# Antibody substitutions against a RelE family toxin

The target was a type II toxin-antitoxin system RelE family toxin from an unclassified Microbacterium.

Target sequence: MNWVTSFADSAWRDFDGLPPKIAQAIVEFTVHTLPENPLRMSKPLLEDFEGLQSARRGDYRVLFYLEEPNQLIVVRARHRRDAYRPPAPGMN

Starting antibody Fv, numbered sequentially along each chain: VH: EVQLQQSGPELEKPGASVKISCKASGYKLTSHHFNWVKQSNGKSLEWIGNIDGSDGDTSYNQKFKGRATLTVDKSSSTAYMQLKSLTSEDSAVYYCARSFPGGDMFQYWGQGTTLTVSS VL: DIQMTQSPASLSASVGETVTITCRASKNLLLLMAWYQQKQGKSPQLLVYNANHVWEGVPSRFSGSGSGTQFSLKINSLQPEDFGSYYCQHLRSKSVTFGGGTKLEIK

Folding the sequences together gives this model.
Amino acid sequence: MNWVTSFADSAWRDFDGLPPKIAQAIVEFTVHTLPENPLRMSKPLLEDFEGLQSARRGDYRVLFYLEEPNQLIVVRARHRRDAYRPPAPGMN
Amino acid sequence: EVQLQQSGPELEKPGASVKISCKASGYKLTSHHFNWVKQSNGKSLEWIGNIDGSDGDTSYNQKFKGRATLTVDKSSSTAYMQLKSLTSEDSAVYYCARSFPGGDMFQYWGQGTTLTVSS
Amino acid sequence: DIQMTQSPASLSASVGETVTITCRASKNLLLLMAWYQQKQGKSPQLLVYNANHVWEGVPSRFSGSGSGTQFSLKINSLQPEDFGSYYCQHLRSKSVTFGGGTKLEIK
């Protein structure tokens, strides 16, 4: 299954706040690597973040959800210290 | 199968308004953004704006803000674009196109609606 | 807004040739670029997304490359059905901008 990566407004805002080298690495991960097996490479989140998956890229966390039939939608990309700070990013 | 069916050709006079429809099937309207794109002279593509099918939130190209109005009817899975104060420069083909939330990658396109504005 | 400069504006080529179309952005797009094909009388169709991923059903002779501000679409061994117009589009922000288009004509 070929997952198609796209980015929500919240993720674009996160990328603008990241060092360029880090933003590049995270985008490459979400575009090339994560789509190969997104559920195996991530963990489901609970409570306020229910419905989102979290994947690791170094000290950074990528929050995303999957939408039928093959859409991978990134909603947050932050350093692990801030990745789960409320409020949870919206889905849709 | 995702399909986007647009309303038929329109002929209008300068100063009039037009409303073009785009009916989606094969997916729930609430999961996607409807985008509208103008193609002038069979060449240039201009994005007009989009509407979120789930909450009706809109974003507009500044060029069209105030003249274009995007709406959605969830019950019929139909998006609409209204364009006011028409001029001959509005003569073009108008497409609706669907993207997922957060991305403006246009994966599915309607067949296009030709608008002719002439005096 | 992010400006997209697409070149060439038109291109003549023969069946069997390889052509390259380029797109330059005014801002770093990372990998966030898409390419569309529009055959005469038809709607645009997605060819390539996220710089180098080929959309479902698109022939393998199409490939995309680039990152940052410079991107290319390459068509190997042109076929008669490849003639038409090609457009780039950034995927970097809420505001959408297309390149000016490249018309690919048979020589």
């Amino acid at each position: 299954m070929n997952w198609v990566t796209s980015f929500a407004d919240s993720a674009w805002r996160d990328f603008d706040g990241l060092p360029p080298k880090i933003a590049q690495a995270i985008v490459e991960f979400t575009v090339h690597t994560l789509p190969e097996n997104p559920l195996r490479m991530s963990k489901p989140l609970l409570e306020d973040f229910e419905g989102l998956q979290s994947a690791r890229r170094g000290d950074y966390r990528v929050l995303f959800y999957l939408e039928e039939p093959n859409q991978l939608i990134v909603v947050r990309a932050r350093h692990r210290r801030d990745a789960y700070r409320p409020p949870a990013p919206g889905m849709n | 199968e995702v399909q986007l069916q647009q309303s038929g050709p329109e002929l209008e006079k300068p100063g009039a308004s037009v409303k073009i429809s785009c009916k989606a099937s094969g997916y729930k309207l609430t999961s996607h953004h409807f985008n509208w794109v103008k193609q002038s002279n069979g060449k240039s593509l201009e994005w007009i704006g989009n509407i979120d099918g789930s909450d009706g939130d809109t974003s507009y190209n500044q060029k069209f803000k105030g003249r274009a109005t995007l709406t959605v009817d969830k019950s019929s899975s139909t998006a609409y674009m209204q364009l006011k104060s028409l001029t001959s420069e509005d003569s073009a083909v108008y497409y609706c196109a669907r993207s997922f939330p957060g991305g403006d990658m246009f994966q599915y396109w309607g067949q296009g609606t030709t608008l002719t504005v002439s005096s | 807004d992010i400006q997209m400069t697409q070149s060439p504006a038109s291109l003549s080529a023969s069946v069997g040739e390889t052509v390259t179309i380029t797109c330059r952005a005014s801002k770093n797009l990372l990998l966030l670029m898409a390419w569309y094909q529009q055959k005469q009388g038809k709607s645009p169709q997605l060819l390539v997304y996220n710089a180098n991923h080929v959309w479902e059903g698109v022939p393998s002779r199409f490939s995309g490359s680039g990152s940052g501000t410079q991107f290319s679409l390459k068509i190997n061994s042109l076929q008669p059905e490849d003639f038409g117009s090609y457009y780039c589009q950034h995927l970097r922000s809420k505001s959408v901008t297309f390149g000016g288009g490249t018309k690919l004509e048979i020589k």

All structures described here were computer models, and the binding outcomes were predicted from them rather than measured.

## Light-chain N52D

The light-chain substitution N52D increased predicted affinity. In CDR-L2, asparagine had only grazed target H32, whereas aspartate packed against this helix residue and hydrogen-bonded to it. A carboxylate is a good partner for a histidine NH, which probably explained the gain. Although heavy-chain Q107 lost its hydrogen bond to target Q71, this candidate became the reference.

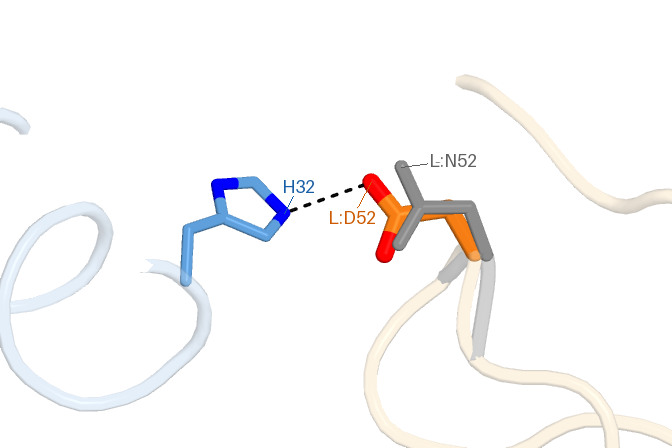
Light-chain N52D beside target H32, with the old side chain in gray, the new one in orange and the target in blue. Here and below, any dashes link polar atoms that lie close in one sampled model; the text goes by what most predictions agree on, which may be fewer bonds.

## Light-chain L31N and H53F

Together, light-chain L31N and H53F were expected to hurt binding severely. In the reference, CDR-L1 residue L31 lay against target V27, E28 and V31, while H53 in CDR-L2 touched V31 and hydrogen-bonded to its backbone. The candidate could not be placed reliably on the target. Losing leucine's nonpolar surface or fitting a larger ring at position 53 may have been responsible, but the two could not be separated.

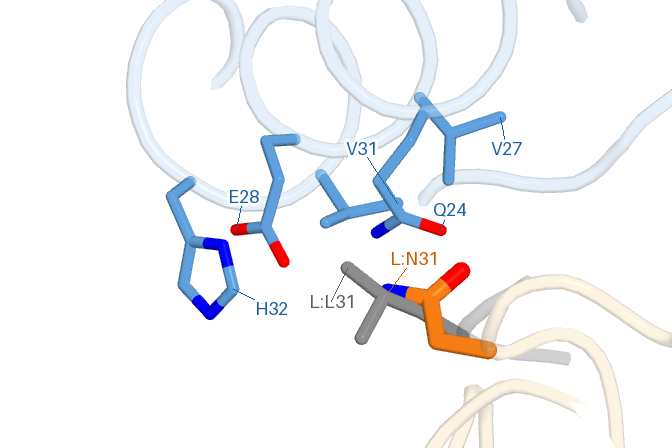
Light-chain L31N with target Q24, V27, E28, V31 and H32.

## Light-chain H53I

Predicted affinity rose with light-chain H53I. Isoleucine gave up the hydrogen bond to the backbone of target V31 but still packed against that residue, suggesting that an aliphatic partner suited the valine better. Elsewhere, heavy-chain G102 gained a backbone hydrogen bond with target A8, heavy-chain Q107 regained its bond to Q71, and light-chain W55 settled against V4. The substitution joined N52D in the reference.

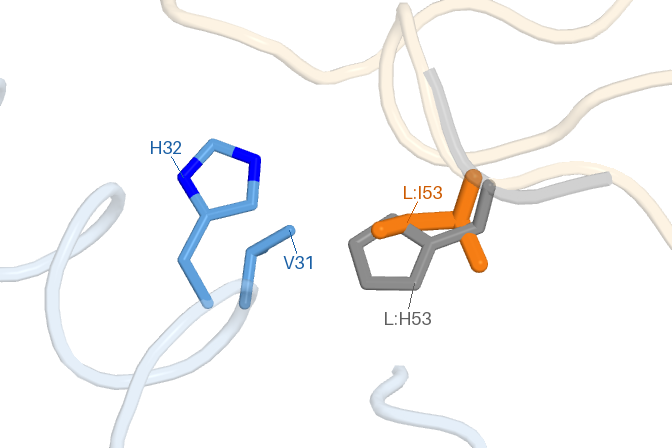
Light-chain H53I near target V31 and H32.

## Light-chain Y49W

Light-chain Y49W had a strongly negative predicted effect. The framework tyrosine had rested on V4 in a target strand, and with tryptophan no dependable binding arrangement emerged. The larger indole may not have fitted the space, and the reference kept tyrosine.

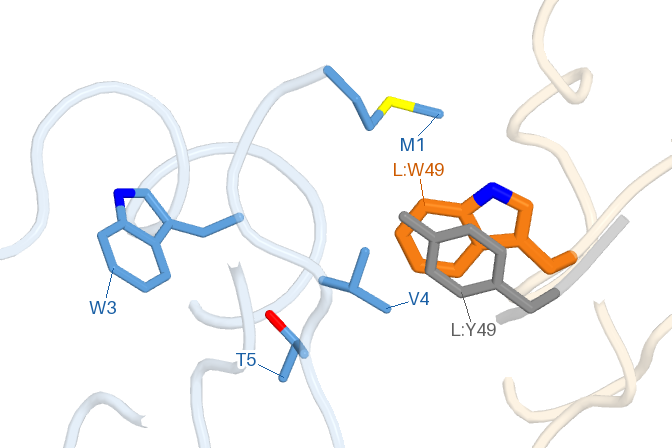
Light-chain Y49W with target M1, W3, V4 and T5.

## Heavy-chain H32Y

Heavy-chain H32Y decreased predicted affinity. The CDR-H1 histidine had made no consistent target contact, and tyrosine only brushed target P69. Light-chain L30, L32 and R92 gained contacts with target W12, but heavy-chain S31 lost its hydrogen bond to E67, and heavy-chain G102 lost its backbone bonds to F7 and A8. The larger ring apparently shifted the interface unfavorably, and it was not retained.

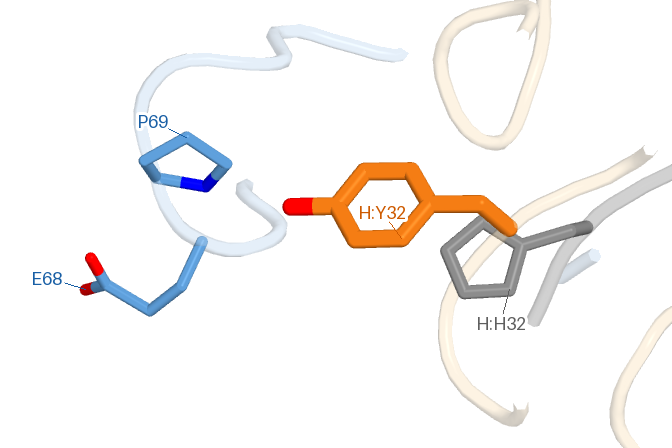
Heavy-chain H32Y near target E68 and P69.

## Heavy-chain M105Y and light-chain L32Y

Combining heavy-chain M105Y with light-chain L32Y sharply lowered predicted affinity. The CDR-H3 methionine had contacted target V4, and the CDR-L1 leucine had contacted F7. With both replaced, the modeled complex was too uncertain to interpret. Either rigid tyrosine ring could have crowded this target strand, so neither could be blamed individually.

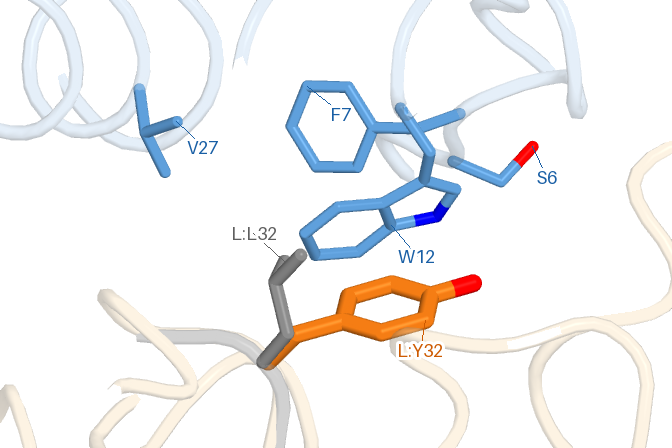
Light-chain L32Y with target S6, F7, W12 and V27.

## Heavy-chain F100V

Heavy-chain F100V left predicted affinity essentially unchanged. Phenylalanine in CDR-H3 had packed against target P69 and Q71, while valine kept only the Q71 contact. Light-chain R92 also gained packing against target W12. The aromatic ring seemed dispensable, but with no advantage to the change, the reference stood.

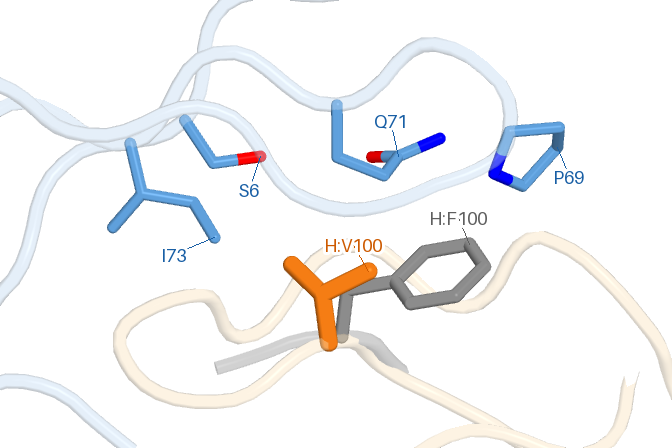
Heavy-chain F100V with target S6, P69, Q71 and I73.

## Light-chain L91F

Light-chain L91F was expected to hurt binding. The backbone of this CDR-L3 residue had hydrogen-bonded to target W12, which phenylalanine merely skimmed. Heavy-chain G102 also lost its backbone bonds to target F7 and A8. New packing of heavy-chain D104 on S6, and of light-chain L32 and R92 on W12, did not compensate. The ring may have pushed the loop out of bonding position, so leucine stayed.

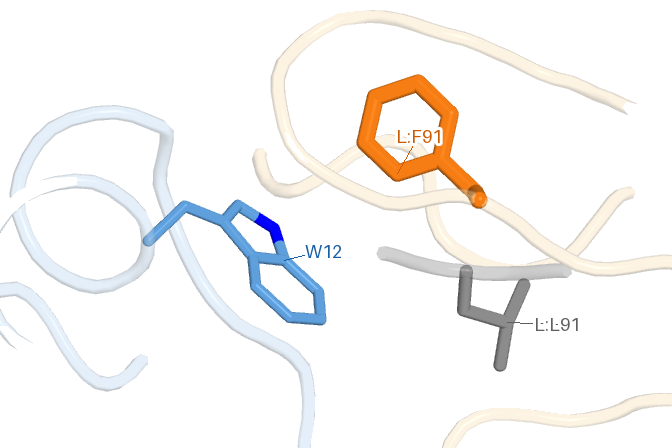
Light-chain L91F beside target W12.

## Heavy-chain P101V and light-chain L32G

The predicted effect of heavy-chain P101V with light-chain L32G was positive. In CDR-H3, proline had lightly touched target S6, Y65, E67, I73 and N92, whereas valine packed against I73, a natural nonpolar match. Glycine surrendered leucine's contact with target F7 and only grazed W12, but light-chain L30 and R92 now packed against W12, perhaps using the freed space. Heavy-chain D104 gained a hydrogen bond to target S6.

Heavy-chain G102 again lost its bonds to target F7 and A8, so these were evidently not essential. Neither substitution could be credited alone, and both entered the reference.

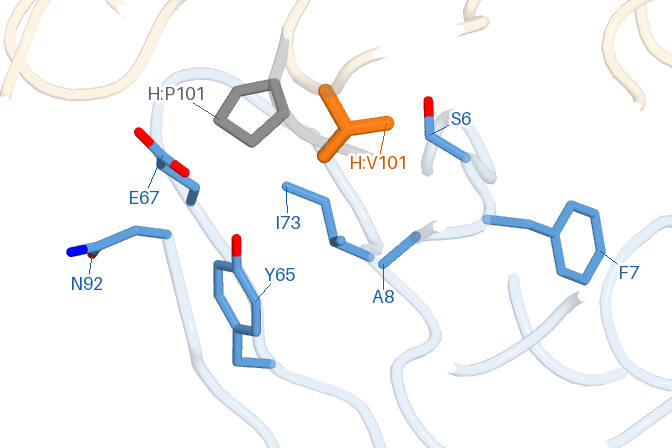
Heavy-chain P101V with target S6, F7, A8, Y65, E67, I73 and N92.

## Heavy-chain Q107L

Heavy-chain Q107L made little difference to predicted affinity. The CDR-H3 glutamine had hydrogen-bonded to target Q71, and leucine found no lasting contact. That bond probably contributed little, as is common when water competes for both partners. The reference kept glutamine.

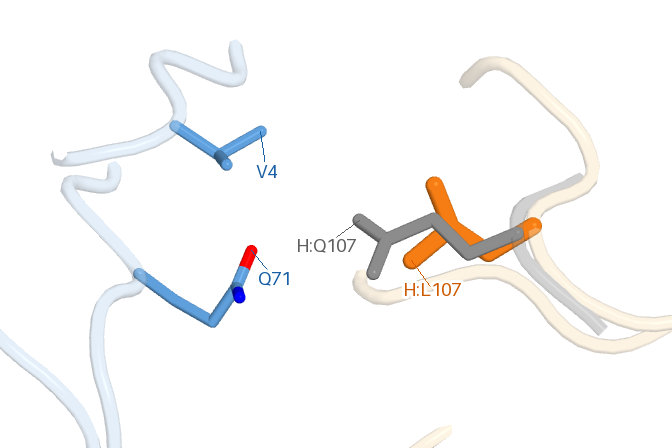
Heavy-chain Q107L near target V4 and Q71.

## Heavy-chain K28T and F100V

The predicted effect of heavy-chain K28T with F100V was neutral. Neither lysine nor threonine at CDR-H1 position 28 engaged the target consistently. At position 100, packing on target E67 and Q71 gave way to packing on Q71 and I73. Valine again appeared to be an adequate replacement, though neither substitution was adopted.

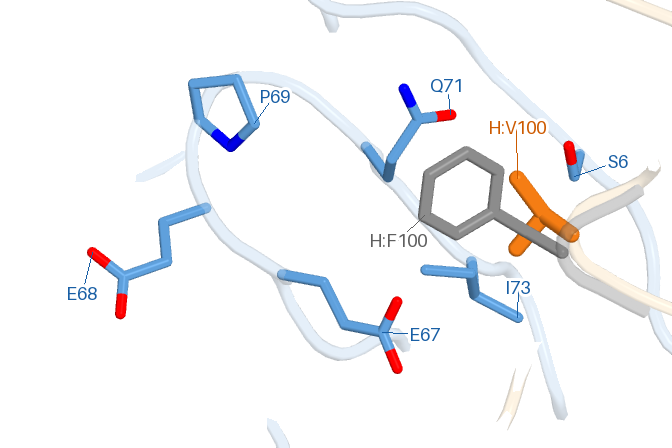
Heavy-chain F100V with target S6, E67, E68, P69, Q71 and I73.

## Heavy-chain Y27W and light-chain L91M

Predicted affinity held roughly steady with heavy-chain Y27W and light-chain L91M. Tryptophan in CDR-H1 lost the tyrosine's contact with target P69. Methionine, unlike phenylalanine earlier, preserved the backbone hydrogen bond from position 91 to target W12, suggesting that a flexible, nonaromatic side chain fitted there. Opposing effects could not be excluded, and the reference was unchanged.

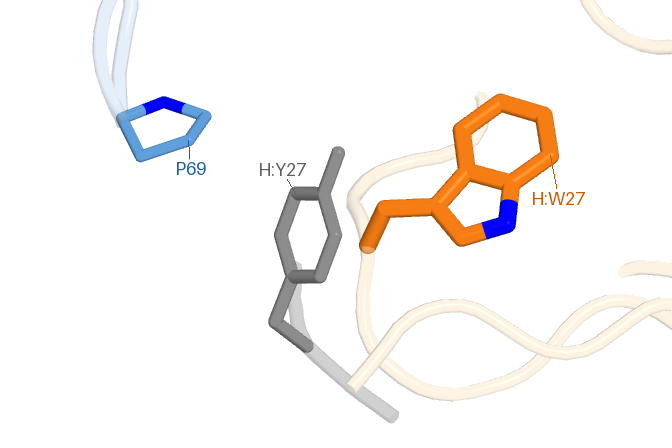
Heavy-chain Y27W beside target P69.

## Light-chain Y49F

Light-chain Y49F was expected neither to help nor to hurt. Phenylalanine packed on target V4 as tyrosine had. Together with the tryptophan result, this suggested that ring size mattered more than the hydroxyl. Tyrosine remained.

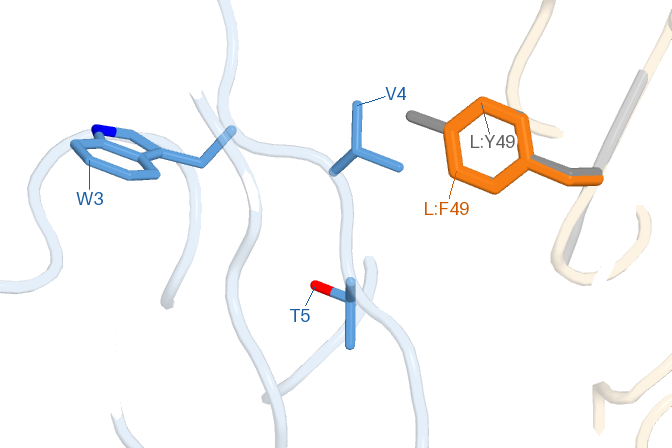
Light-chain Y49F with target W3, V4 and T5.

## Heavy-chain S31G

Heavy-chain S31G had no appreciable predicted effect. This CDR-H1 serine had hydrogen-bonded to target E67 in the starting design but only skirted it in the current reference, as did glycine. There was apparently little to lose, and the substitution was not kept.

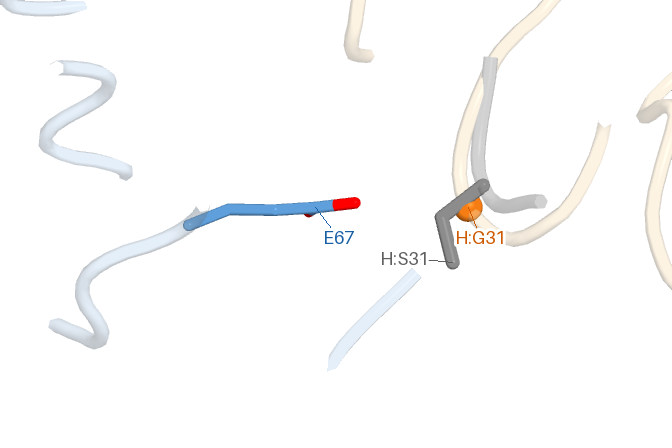
Heavy-chain S31G near target E67.

## Light-chain L31W

Predicted affinity fell with light-chain L31W. Tryptophan kept leucine's contacts with target V27 and E28 and reached Q24 and H32, but lost V31. Spreading further along the helix seemed a poor exchange for leucine's fit against both valines. This reading also agreed with the earlier candidate containing L31N, and leucine was retained.

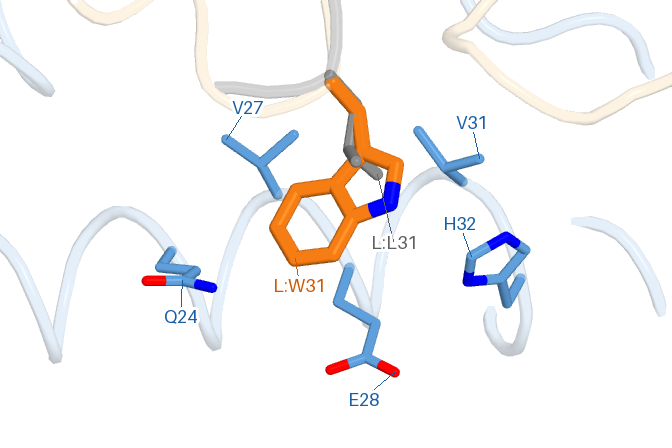
Light-chain L31W with target Q24, V27, E28, V31 and H32.

## Light-chain N50I

Light-chain N50I caused a large decrease in predicted affinity. The CDR-L2 asparagine had hydrogen-bonded to the backbone of target T5 while packing on V31. Isoleucine touched both residues but could not form that bond, probably leaving a backbone polar group covered and unpaired. Light-chain L31 also lost its packing on target V31, and light-chain D52 its packing on H32. A new salt bridge from light-chain K27 to target D16 and a contact between light-chain I53 and target H32 did not offset this, so the reference kept asparagine.

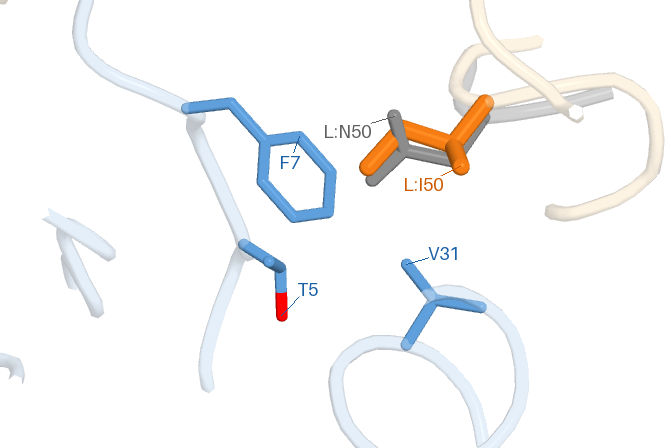
Light-chain N50I with target T5, F7 and V31.

## The resulting design

The best design carried light-chain L32G, N52D and H53I with heavy-chain P101V. Its predicted affinity was far above that of the starting antibody, and its interface was modeled with confidence.

Final sequences: VH: EVQLQQSGPELEKPGASVKISCKASGYKLTSHHFNWVKQSNGKSLEWIGNIDGSDGDTSYNQKFKGRATLTVDKSSSTAYMQLKSLTSEDSAVYYCARSFVGGDMFQYWGQGTTLTVSS VL: DIQMTQSPASLSASVGETVTITCRASKNLLLGMAWYQQKQGKSPQLLVYNADIVWEGVPSRFSGSGSGTQFSLKINSLQPEDFGSYYCQHLRSKSVTFGGGTKLEIK

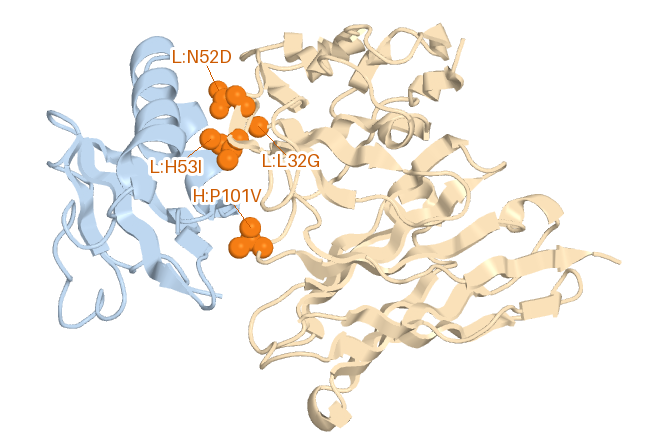
The whole final complex, with the target in pale blue, the binder in pale orange and side chains differing from the start as orange spheres.

## What the target wanted from a binder

Along the target helix bearing V27, V31 and H32, the predictions favored moderately sized aliphatic side chains at light-chain 31 and 53, with aspartate at light-chain 52 for the histidine. On the neighboring strand, they favored light-chain N50 bonding to the T5 backbone and a single aromatic ring at light-chain 49 against V4.

Heavy-chain V101 against target I73 and glycine at light-chain 32 were favored as a pair. Leucine or methionine at light-chain 91 preserved the backbone bond to target W12. Light-chain L30, W55, R92 and K94 and heavy-chain D104 also contributed contacts, including a salt bridge from R92 to target D16, but were never varied. Heavy-chain positions 27, 28, 31, 100 and 107 appeared tolerant of the changes tried.

The predictions disfavored bulkier rings at light-chain 31, 49 and 91 and heavy-chain 32, as well as the paired tyrosines at heavy-chain 105 and light-chain 32. They also distinguished between hydrogen bonds: those from light-chain H53 and heavy-chain Q107 could be given up, whereas trading the one from light-chain N50 for nonpolar contact carried a large predicted cost.